This site asked a binder to deal with mixed charge at close quarters. Acidic and basic side chains crowded a loop-rich surface, with a few greasy leucine, proline and aromatic patches between them. Each charged group on the binder therefore had to meet its opposite without landing beside its like, and the nonpolar patches needed cover too. The target was the HTH gntR-type domain-containing protein from an Actinomycetes bacterium; domains of this family typically bind DNA in bacterial transcription regulators. The binder was an antibody Fv, numbered sequentially along each chain. Structures and binding effects alike were computed from models, and none has been tested at the bench.

Target sequence: MCAGQASAGYVDQVPREQLPPYLRVSADLRRKIEEGELLPGEQLPSLDRLAAEYNVSRATAQRAIKELASEGVIETRPRWGAFVAERRD
Starting VH and VL sequences: VH: EVQLQQSGPELVKPGASVKISCKTSGYTFTSRGMYWVKQSLGKSLEWIGGNYSSNGGATYKQFFKGKATLTVDKSSSTAYMELRSLTSEDSAVYYCARPKRIKGRLKVFWGQGTSVTVSS VL: DIVMTQSQKFMSTSVGDRVSVTCKSSQNIDNALAWYQQKPGQSPKALIYSTSYRLSGVPDHFTGSGSGTDFTLTISNVQSADLAEYFCQQLQSRPRTFGGGTKLEIK

Co-folded model of the target and the binder:
Amino acid sequence: MCAGQASAGYVDQVPREQLPPYLRVSADLRRKIEEGELLPGEQLPSLDRLAAEYNVSRATAQRAIKELASEGVIETRPRWGAFVAERRD
Amino acid sequence: EVQLQQSGPELVKPGASVKISCKTSGYTFTSRGMYWVKQSLGKSLEWIGGNYSSNGGATYKQFFKGKATLTVDKSSSTAYMELRSLTSEDSAVYYCARPKRIKGRLKVFWGQGTSVTVSS
Amino acid sequence: DIVMTQSQKFMSTSVGDRVSVTCKSSQNIDNALAWYQQKPGQSPKALIYSTSYRLSGVPDHFTGSGSGTDFTLTISNVQSADLAEYFCQQLQSRPRTFGGGTKLEIK
């Protein structure tokens, strides 16, 4: 059921202990962005470094990135990676 | 209003330590996202490091590892920077800063600065 | 560490003029550049993030441009209140290094 449930509203409704790993990663990255720990235009660590940081597979880190990109929270750029997006209302 | 209030100026001798405080007010304090900047007289701003881990770690620019220690006290909504083994090279104004999104908009809050003067 | 260079240390201008503050990075930082204003005796104030994104409350006569390694803060119709030092900062990687600053004097 994990693949069909990506949204910020869903994540807020479920205790963090019950979230699939990719949603825990995306939620933590989103929190970092909201708290100003990661700034607009900043490049996120590589998938391998994210996987290591969160102790998840590379595939899980990639899924977390795709989730954030679908929400407009980050942008992906060919050959350059993932970057914190400018927030629009 | 959100405010970051830093402790007052320090005049100290070489070899001493100082602990600079940065107290937040105006909304719910969080222990992550505070960072510190050094500005020596007539020189640019240097990023020192910041508190980015819920499990106690600060991240530092390599030069400042061993010089600076960054901590947070949640009960008093205060961040601290301790500078040890002071030399004249450490004389500067030190700022705490806190970028944060409020209603989806990024704002950056700064303390007023703390002057540290190291002289013999 | 990424070195940020502001080749003009001082610039002098008059109210109503247009001035451009330049900033160059030692490597490609894409659009990960911020601009700060620091008035005499005050803390820095963030003006622009992501090269051209003006923060809330920043007057629209401040505009940012550039990409890659070459960046410009343009101040049109300079006001006396724009007397300040201007710093760029790269946000591509930590440590988030600053430029050396450019002091703008108003005649």
């Amino acid at each position: 059921m994990c693949a069909g449930q990506a949204s910020a509203g869903y994540v807020d409704q479920v205790p963090r202990e019950q979230l699939p790993p990719y949603l825990r990663v995306s939620a933590d990255l989103r929190r970092k962005i909201e708290e100003g720990e990661l700034l607009p235009g900043e490049q996120l660590p590589s998938l391998d470094r994210l996987a290591a940081e969160y102790n998840v597979s590379r595939a899980t880190a990639q899924r977390a990135i795709k989730e954030l990109a679908s929400e407009g929270v980050i942008e992906t750029r060919p050959r350059w990676g993932a970057f914190v997006a400018e927030r629009r209302d | 209003e959100v405010q970051l209030q830093q402790s007052g100026p320090e005049l100290v001798k070489p070899g001493a330590s100082v602990k600079i405080s940065c107290k937040t007010s105006g909304y719910t304090f969080t222990s992550r996202g505070m960072y510190w900047v050094k500005q020596s007289l007539g020189k640019s701003l240097e990023w020192i490091g910041g508190n980015y881990s819920s499990n106690g770690g600060a991240t530092y620019k390599q030069f400042f590892k061993g010089k600076a220690t960054l901590t947070v006290d949640k009960s008093s909504s205060t961040a601290y920077m301790e500078l040890r083994s002071l030399t004249s090279e450490d004389s500067a104004v030190y700022y705490c800063a806190r970028p944060k999104r409020i209603k989806g908009r990024l704002k950056v809050f700064w303390g007023q600065g703390t002057s540290v003067t190291v002289s013999s | 560490d990424i070195v940020m260079t502001q080749s003009q240390k001082f610039m002098s201008t008059s109210v109503g003029d247009r001035v451009s503050v330049t900033c160059k990075s030692s490597q490609n930082i894409d659009n990960a550049l911020a601009w700060y204003q620091q008035k005499p005796g005050q803390s820095p104030k963030a003006l622009i993030y992501s090269t051209s994104y003006r923060l809330s409350g920043v007057p629209d006569h401040f505009t940012g441009s550039g990409s890659g390694t070459d960046f410009t803060l343009t101040i049109s119709n300079v006001q006396s209140a724009d007397l300040a030092e201007y710093f760029c900062q790269q946000l591509q990687s930590r440590p988030r290094t600053f430029g050396g600053g450019t002091k703008l004097e108003i005649k």

In the starting model, VH Arg32 formed a salt bridge with target Glu37 but also sat near the like-charged Arg31 and Lys32. VH Pro99 covered Gly36 and Leu39, and VH Arg101 lay against Ile33 and Glu34. On the other chain, VL Asp30 paired with Arg77, VL Arg96 paired with Glu42, and VL Tyr49, Ser50 and Tyr53 lined the surface around Pro40 and Glu86. This was the first parent.

Introduced into the binder, VH Pro99 to Ala with VL Tyr53 to Asn gave a predicted affinity that was compromised, so the parent stayed. Pro99 had rested on target Gly36 and Leu39, and Tyr53 on Glu86. Neither replacement settled into a reliable modelled position. Both were smaller than the originals, so lost surface cover may have contributed, but the pair could not be separated.

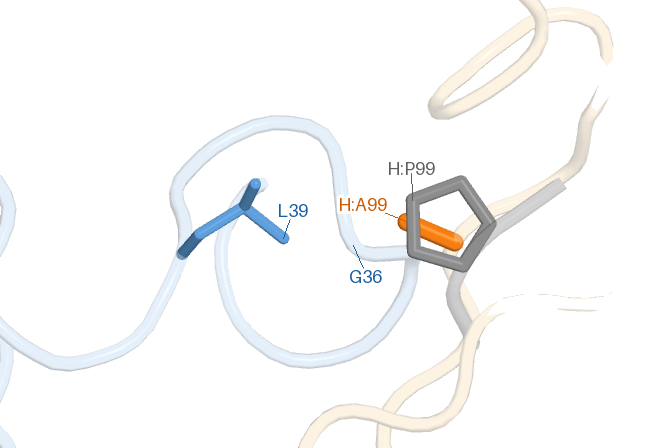
Close-up of VH Pro99 to Ala laid onto the earlier design's pose, with the old side chain in gray, the new one in orange and target Gly36 and Leu39 in blue. Dashes in these pictures mark polar contacts in a single prediction; a bond that most other predictions lack is treated as absent in the text.

VL Asn31 to Arg and VL Ser93 to Asn together appeared to improve predicted binding to the target by a large margin, and both entered the parent. Asn31 had only grazed target Gly41 and Arg77; Arg31 now lay at the edge of Glu86. Ser93 had made no lasting contact, whereas Asn93 hydrogen-bonded to Gln43. Nearby, VL Ala32 met Gly41 and VL Tyr53 met Arg87, while VL Ser50 and Leu91 let go of Pro40 and Leu39. A positive charge near Glu86 and a new polar partner for Gln43 plausibly helped, in unknown shares.

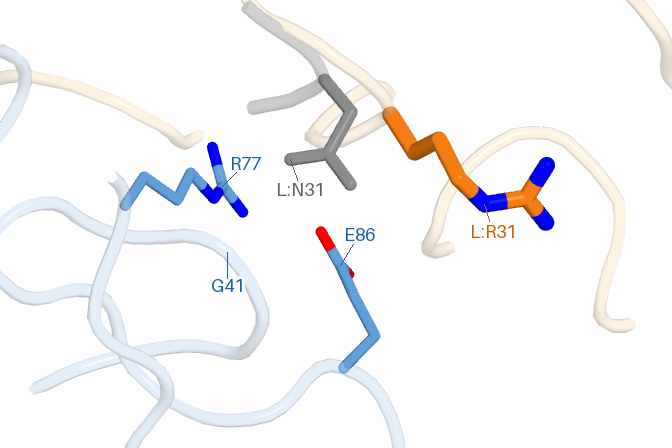
Close-up of VL Asn31 to Arg, with target Gly41, Arg77 and Glu86.

Predicted binding after VH Thr30 to His and VH Ser53 to His was much weaker, and the parent was kept. Thr30 had lightly touched target Glu35, and Ser53 had done the same at Lys32 and Glu37. Neither histidine was placed with confidence. Histidine is much bulkier than threonine or serine, so crowding is one possible reason, though the contacts do not show it.

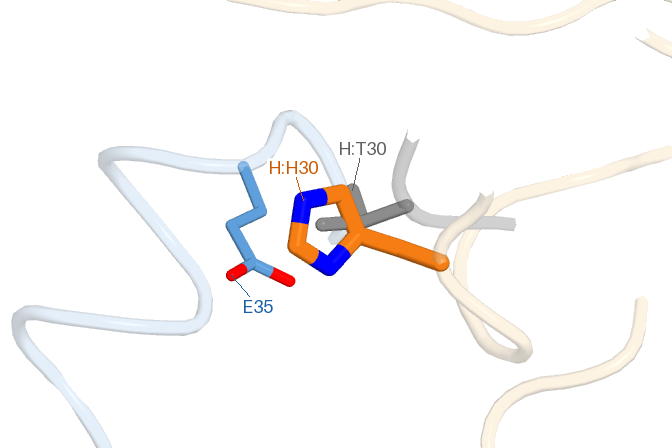
Close-up of VH Thr30 to His, with target Glu35.

Introducing VL Arg31 to Lys and VL Gln92 to Ser was predicted to lower binding to the target sharply; neither mutation was kept. Lys31 moved from the edge of Glu86 to that of Arg77, a like charge. Gln92 had covered Phe83 and shared a backbone-to-backbone hydrogen bond with Gln43; Ser92 kept only a hydrogen bond to Gln43. Asn93 lost its own bond to Gln43, and VH Arg32 left Glu37. New contacts at Gly36, Phe83 and Leu39 did not compensate in the prediction. The smaller serine probably left Phe83 less well covered by this residue.

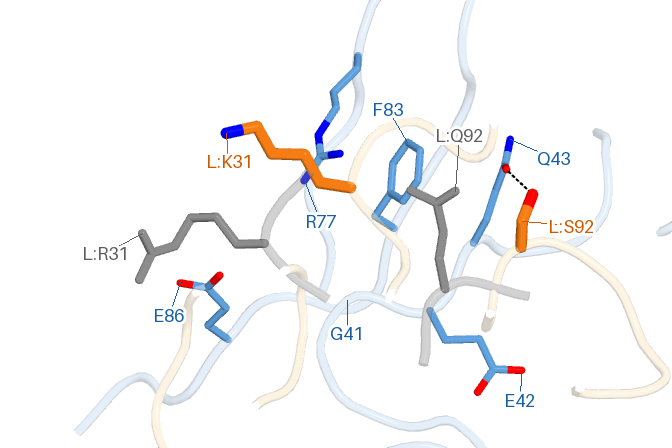
Close-up of VL Gln92 to Ser and VL Arg31 to Lys, with target Gly41, Glu42, Gln43, Arg77, Phe83 and Glu86.

It was through VH Ser53 to Thr and VL Arg31 to Leu that the binder was next modified, and its predicted affinity for the target fell steeply. The parent was unchanged. Ser53 had made slight contact with target Lys32 and Glu37, and Arg31 with Glu86. Neither new side chain had a dependable position. Leucine cannot offer Glu86 a positive charge, which may be part of the cost.

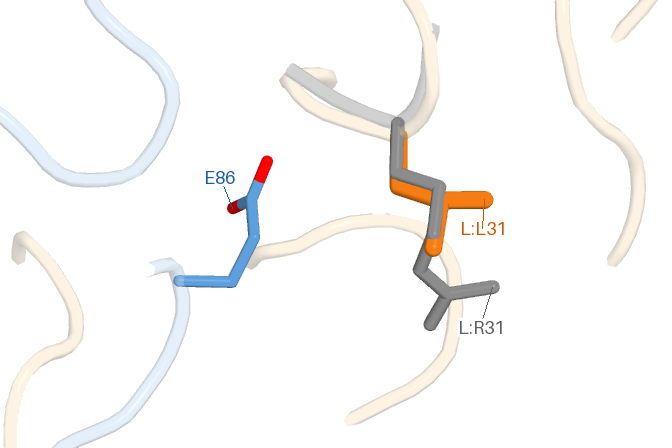
Close-up of VL Arg31 to Leu laid onto the earlier design's pose, with target Glu86.

For the VL Tyr49 to Leu and VL Ser50 to Asn variant, binding was expected to be far weaker than the parent's, and both mutations were dropped. Tyr49 had lain against target Pro40, while Ser50 had touched and hydrogen-bonded to Glu86. The model gave no trustworthy placement for Leu49 or Asn50. Leucine lacks the aromatic ring that had faced the proline, a plausible but unproven factor.

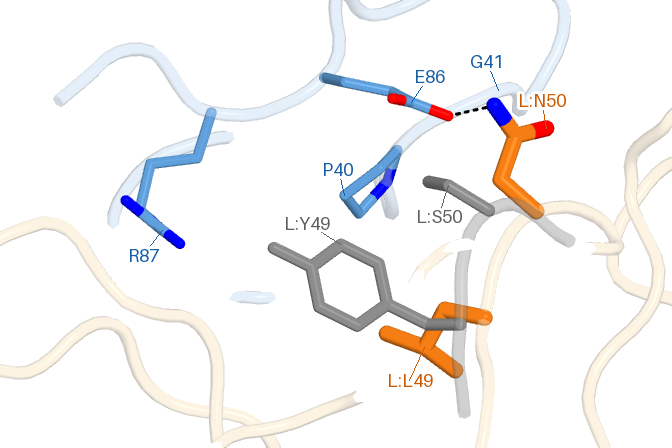
Close-up of VL Ser50 to Asn and VL Tyr49 to Leu, with target Pro40, Gly41, Glu86 and Arg87.

Introduced into the binder, VH Arg101 to Trp with VL Gln92 to Leu gave a predicted affinity that was improved, and the pair joined the parent. Arg101 had covered target Ile33, its side chain hydrogen-bonding to the backbone of Ala85. Trp101 instead spread over Glu34, Pro40, Arg87 and Arg88, with a backbone-to-backbone hydrogen bond to Glu34. Leu92 kept Gln92's backbone bond to Gln43 and its cover of Phe83, and added contact with Trp80. VL Arg31 now formed a salt bridge with Glu86, though Ser50 lost its hydrogen bond there. More nonpolar surface against the target was the likeliest common thread.

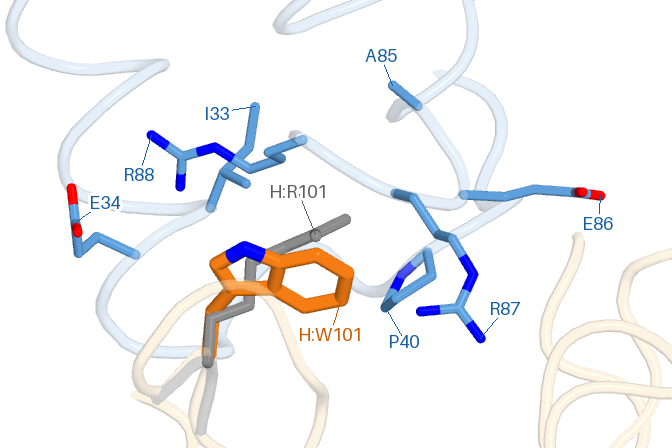
Close-up of VH Arg101 to Trp, with target Ile33, Glu34, Pro40, Ala85, Glu86, Arg87 and Arg88.

VL Asn28 to Lys and VL Ser50 to His together appeared to impair predicted binding badly, so the parent remained in place. Asn28 had rested on target Trp80 and Ser50 on Glu86. Neither replacement could be positioned reliably. Both were larger than what they replaced, and may have fitted poorly, but the contacts leave the cause open.

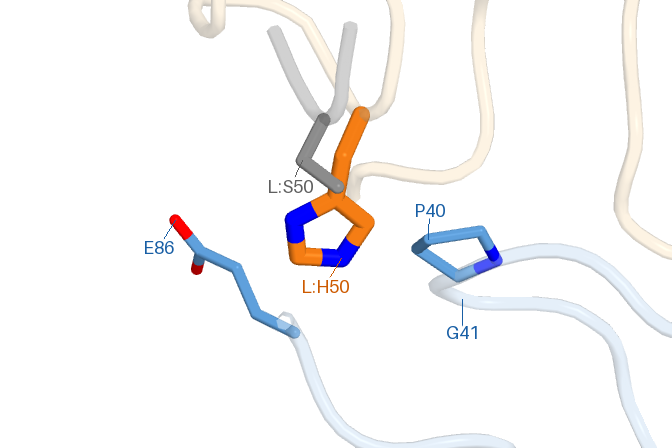
Close-up of VL Ser50 to His, with target Pro40, Gly41 and Glu86.

Predicted binding after VL Tyr49 to Phe and VL Arg94 to Ser was much weaker, and neither change was adopted. Tyr49 had sat against target Pro40. The Arg94 side chain had hydrogen-bonded to the backbone of Glu37 and formed a salt bridge with Glu42. Neither new residue was confidently placed. Serine has no charge to pair with Glu42, probably a real loss, whereas the share due to phenylalanine's missing hydroxyl was unclear.

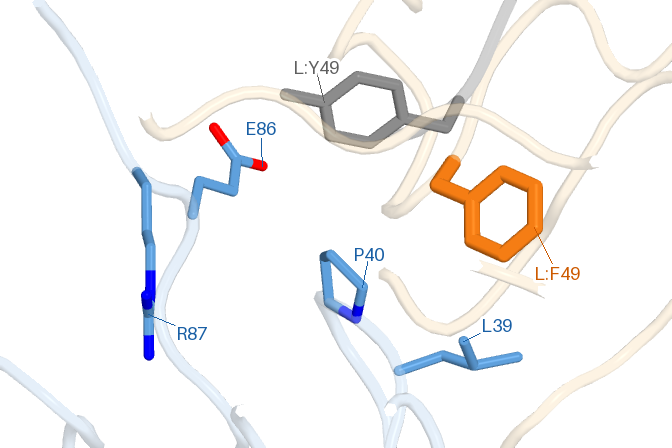
Close-up of VL Tyr49 to Phe, with target Leu39, Pro40, Glu86 and Arg87.

Introducing VH Pro99 to Ala, this time with VH Gly104 to Asp, was predicted to raise binding to the target, and both mutations were carried forward. Pro99 had covered Leu39; Ala99 made only light contact with Glu35, Gly36 and Leu39. Gly104 had brushed Asp89, whereas Asp104 formed a salt bridge with Arg87. VH Lys100 now reached Glu35, VH Arg105 reached Asp89, and the VL Tyr49 side chain hydrogen-bonded to the backbone of Arg87. Trp101 lost Pro40 and VL Tyr53 lost Arg87. The new opposite-charge pair at Arg87 offered the plainest explanation, though it was not tested alone.

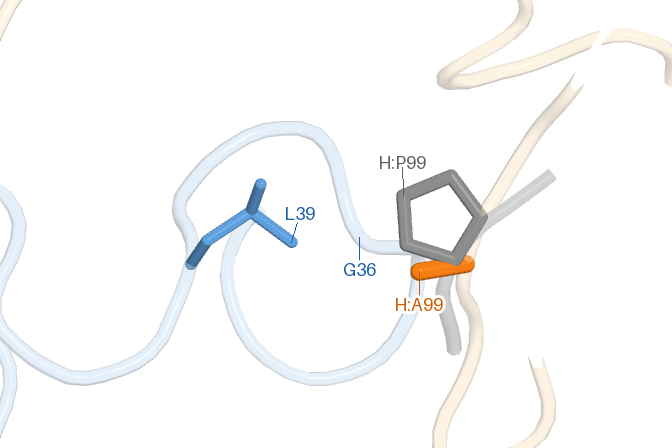
Close-up of VH Pro99 to Ala, with target Gly36 and Leu39.

It was through VH Arg32 to Tyr and VL Arg94 to Lys that the binder was then modified, and its predicted affinity fell heavily. The parent held. Arg32 had lain against target Arg31 despite their like charge, and Arg94 had served Glu37 and Glu42 as before. Neither new side chain had a dependable position. Lysine keeps arginine's positive charge but not its broader hydrogen-bonding group, which may matter at position 94; the contacts do not settle it.

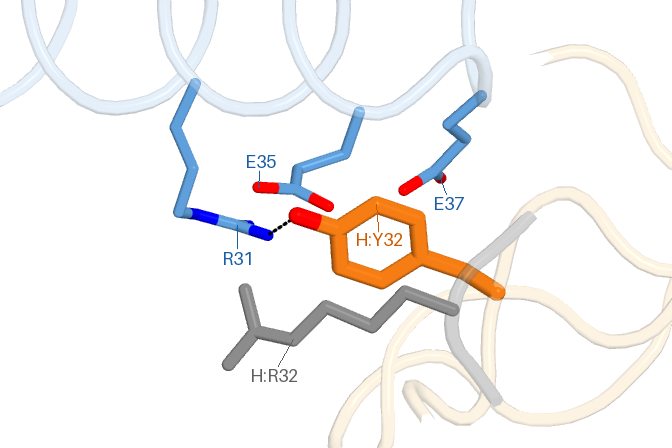
Close-up of VH Arg32 to Tyr, with target Arg31, Glu35 and Glu37.

For the VH Lys100 to Val and VL Tyr53 to Ile variant, binding was expected to be weaker than the parent's, and the mutations were set aside. Lys100 had formed a salt bridge with target Glu35; Val100 only skimmed Glu34. Tyr53 had hydrogen-bonded to Glu86 and covered both it and Arg88, but Ile53 retained only the contact with Glu86. VH Arg98 also lost its salt bridge with Glu35, and VH Arg105 its contact with Asp89, while Trp101 regained Pro40. Swapping polar or charged groups for purely nonpolar ones probably suited these acidic partners poorly.

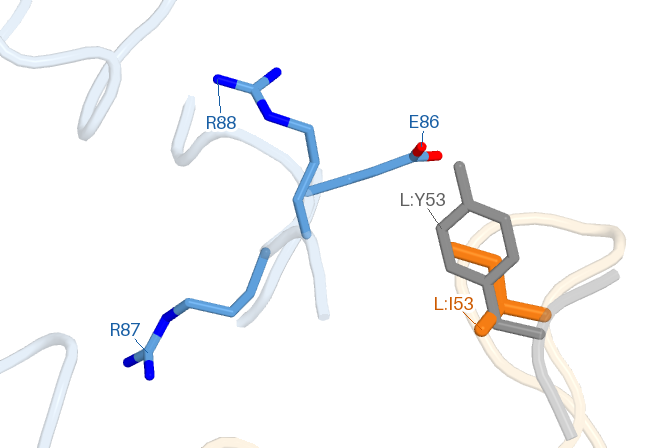
Close-up of VL Tyr53 to Ile, with target Glu86, Arg87 and Arg88.

Introduced into the binder, VH Asp104 to Tyr with VL Leu91 to Gly gave a predicted affinity that was severely compromised, leaving the parent as it was. Asp104 had paired with target Arg87, and Leu91 had covered Leu39. Neither replacement was reliably placed. Tyrosine lacks aspartate's negative charge and glycine has no side chain to cover a leucine, so either loss could have contributed.

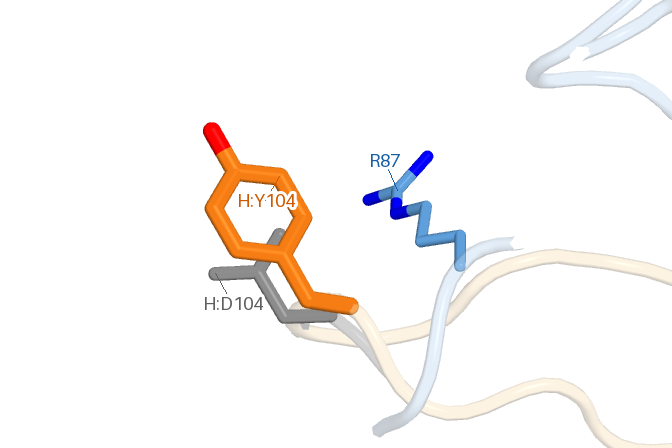
Close-up of VH Asp104 to Tyr laid onto the earlier design's pose, with target Arg87.

VH Trp101 to Tyr and VL Arg31 to Glu together appeared to impair predicted binding greatly, and neither was retained. Trp101 had covered target Glu34 and Arg87 and held a backbone-to-backbone hydrogen bond with Glu34. Arg31 had formed a salt bridge with Glu86. The new side chains had no trustworthy positions. Glutamate would bring a like charge towards Glu86, a probable penalty, but tyrosine's share remained unknown.

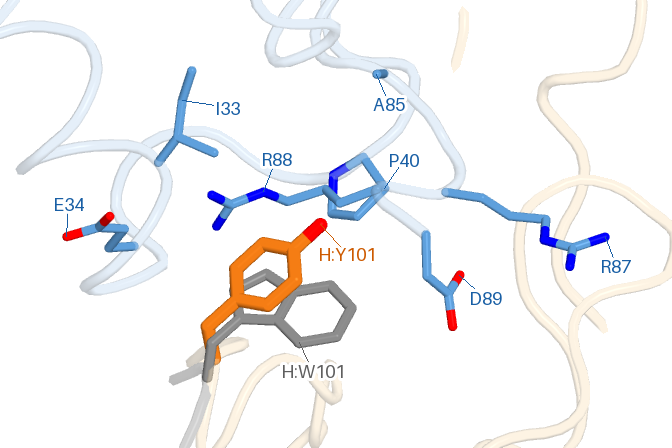
Close-up of VH Trp101 to Tyr, with target Ile33, Glu34, Pro40, Ala85, Arg87, Arg88 and Asp89.

Predicted binding after VH Gly33 to Lys and VL Arg94 to Phe was much weaker, and the parent was retained. Gly33 had made slight contact with target Glu37, while Arg94 had hydrogen-bonded to that residue's backbone and paired with Glu42. Neither new side chain could be placed with confidence. Phenylalanine cannot replace the charge facing Glu42, which may explain part of the fall.

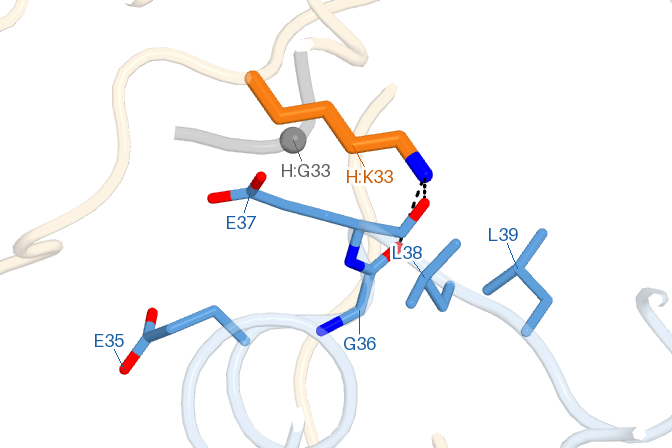
Close-up of VH Gly33 to Lys, with target Glu35, Gly36, Glu37, Leu38 and Leu39.

Introducing VH Tyr52 to His and VH Arg105 to Glu was predicted to lower binding to the target substantially; the parent kept its original residues. The binder took up a different pose. Tyr52 had rested on Glu37, whereas the His52 side chain hydrogen-bonded to the backbone of Glu34 and touched Glu35 and Gly36. Arg105 had lain against Asp89; Glu105 found no lasting partner. Glutamate and Asp89 carry like charges, which may have discouraged the old arrangement.

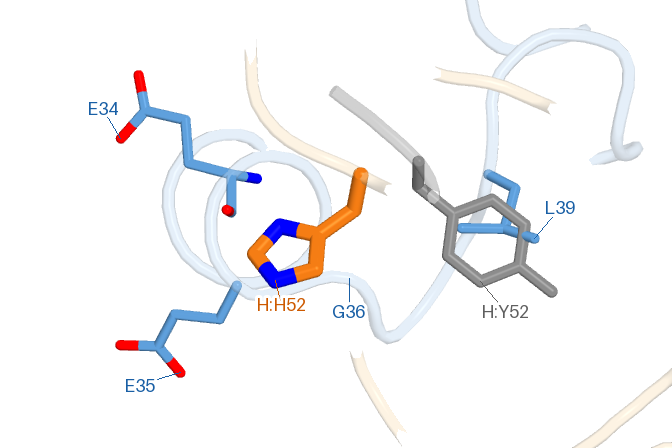
Close-up of VH Tyr52 to His, with the old binder laid onto the new pose and target Glu34, Glu35, Gly36 and Leu39.

It was through VL Tyr53 to Asn and VL Leu92 to Val that the binder was altered next, and its predicted affinity dropped markedly. The parent was not replaced. Asn53 exchanged Tyr53's contacts with target Glu86 and Arg88 for a side-chain hydrogen bond to the backbone of Arg87. Val92 preserved Leu92's backbone bond to Gln43 and its cover of Phe83. VH Arg32 gained a salt bridge with Glu37, but VH Arg105 lost Asp89. The smaller asparagine probably covered less of the target, though the contacts do not account for so large a drop.

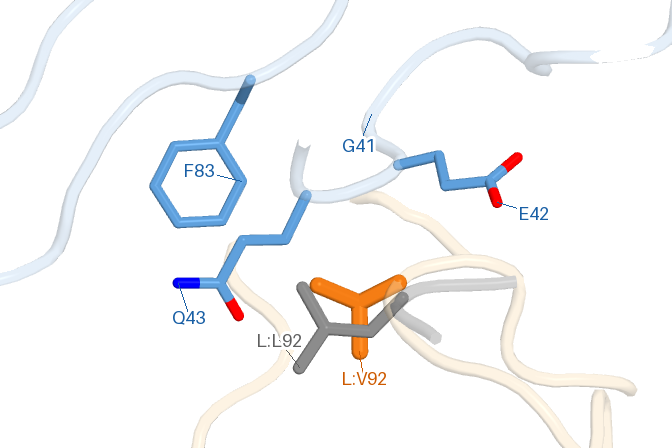
Close-up of VL Leu92 to Val, with target Gly41, Glu42, Gln43 and Phe83.

For the VH Lys100 to Leu and VL Tyr53 to Asn variant, binding was expected to be much weaker than the parent's, and neither mutation was taken up. The pose shifted. Leu100 kept only marginal contact with target Glu35, without Lys100's salt bridge, and Asn53 only grazed Glu86. VH Arg98 lost its salt bridge with Glu35, Trp101 its backbone bond to Glu34, and VL Arg31 its contact with Glu86. Losing the lysine's charge beside an acidic residue was a likely contributor.

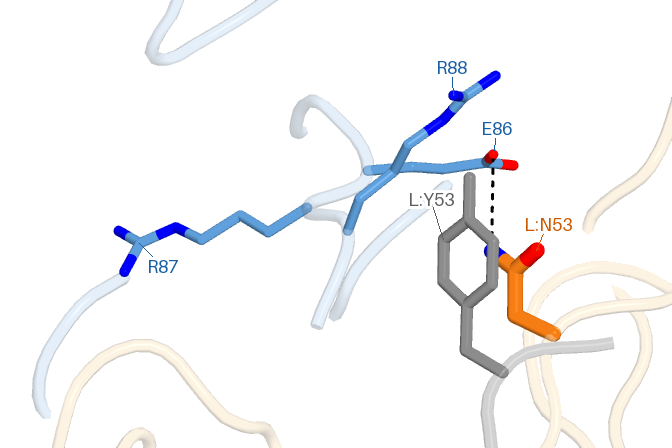
Close-up of VL Tyr53 to Asn, with target Glu86, Arg87 and Arg88.

The best design overall was therefore the parent carrying VH Pro99 to Ala, Arg101 to Trp and Gly104 to Asp, with VL Asn31 to Arg, Gln92 to Leu and Ser93 to Asn. Its predicted binding was far stronger than that of the starting design.

Best VH and VL sequences: VH: EVQLQQSGPELVKPGASVKISCKTSGYTFTSRGMYWVKQSLGKSLEWIGGNYSSNGGATYKQFFKGKATLTVDKSSSTAYMELRSLTSEDSAVYYCARAKWIKDRLKVFWGQGTSVTVSS VL: DIVMTQSQKFMSTSVGDRVSVTCKSSQNIDRALAWYQQKPGQSPKALIYSTSYRLSGVPDHFTGSGSGTDFTLTISNVQSADLAEYFCQQLLNRPRTFGGGTKLEIK

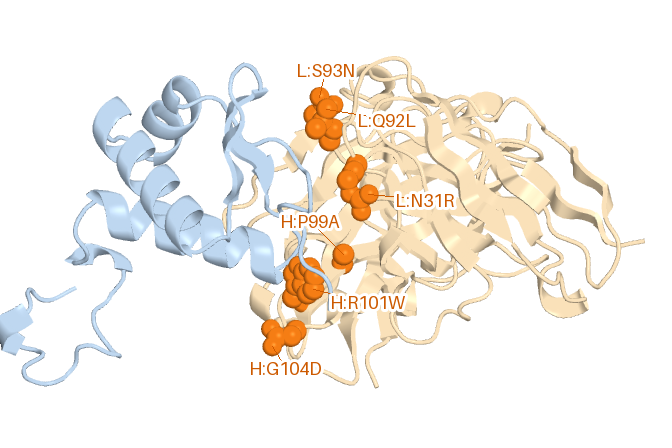
The whole final complex, with the target in pale blue, the binder in pale orange and the side chains that differ from the start as orange spheres.

Taken together, the predictions favored a binder that matched this target's charges one by one and covered the nonpolar patches between them. On VL, they favored arginine at position 31, facing Glu86, and at position 94, facing Glu37 and Glu42. Lysine fared badly at both, so positive charge alone may not suffice, although every such test included a second mutation. On VH, they favored lysine at 100 near Glu35 and aspartate at 104 near Arg87.

For cover, the predictions favored tryptophan at VH 101 across Glu34 and Arg87, and leucine at VL 92 against Phe83. They also favored keeping VL Leu91 on Leu39, Tyr49 by Pro40 and Tyr53 by Glu86 and Arg88. VH position 99 tolerated alanine alongside Asp104, but not in the earlier pairing with VL Asn53. That asparagine appeared in three weaker variants, which makes it suspect without proving it at fault.

The changes to avoid were acidic residues facing Glu86 or Asp89, nonpolar replacements for VH Lys100, and the bulkier side chains tried at VH 30, 33 and 53 or VL 28 and 50. Because the mutations were always made in pairs, these remain leanings for single positions, best checked one mutation at a time.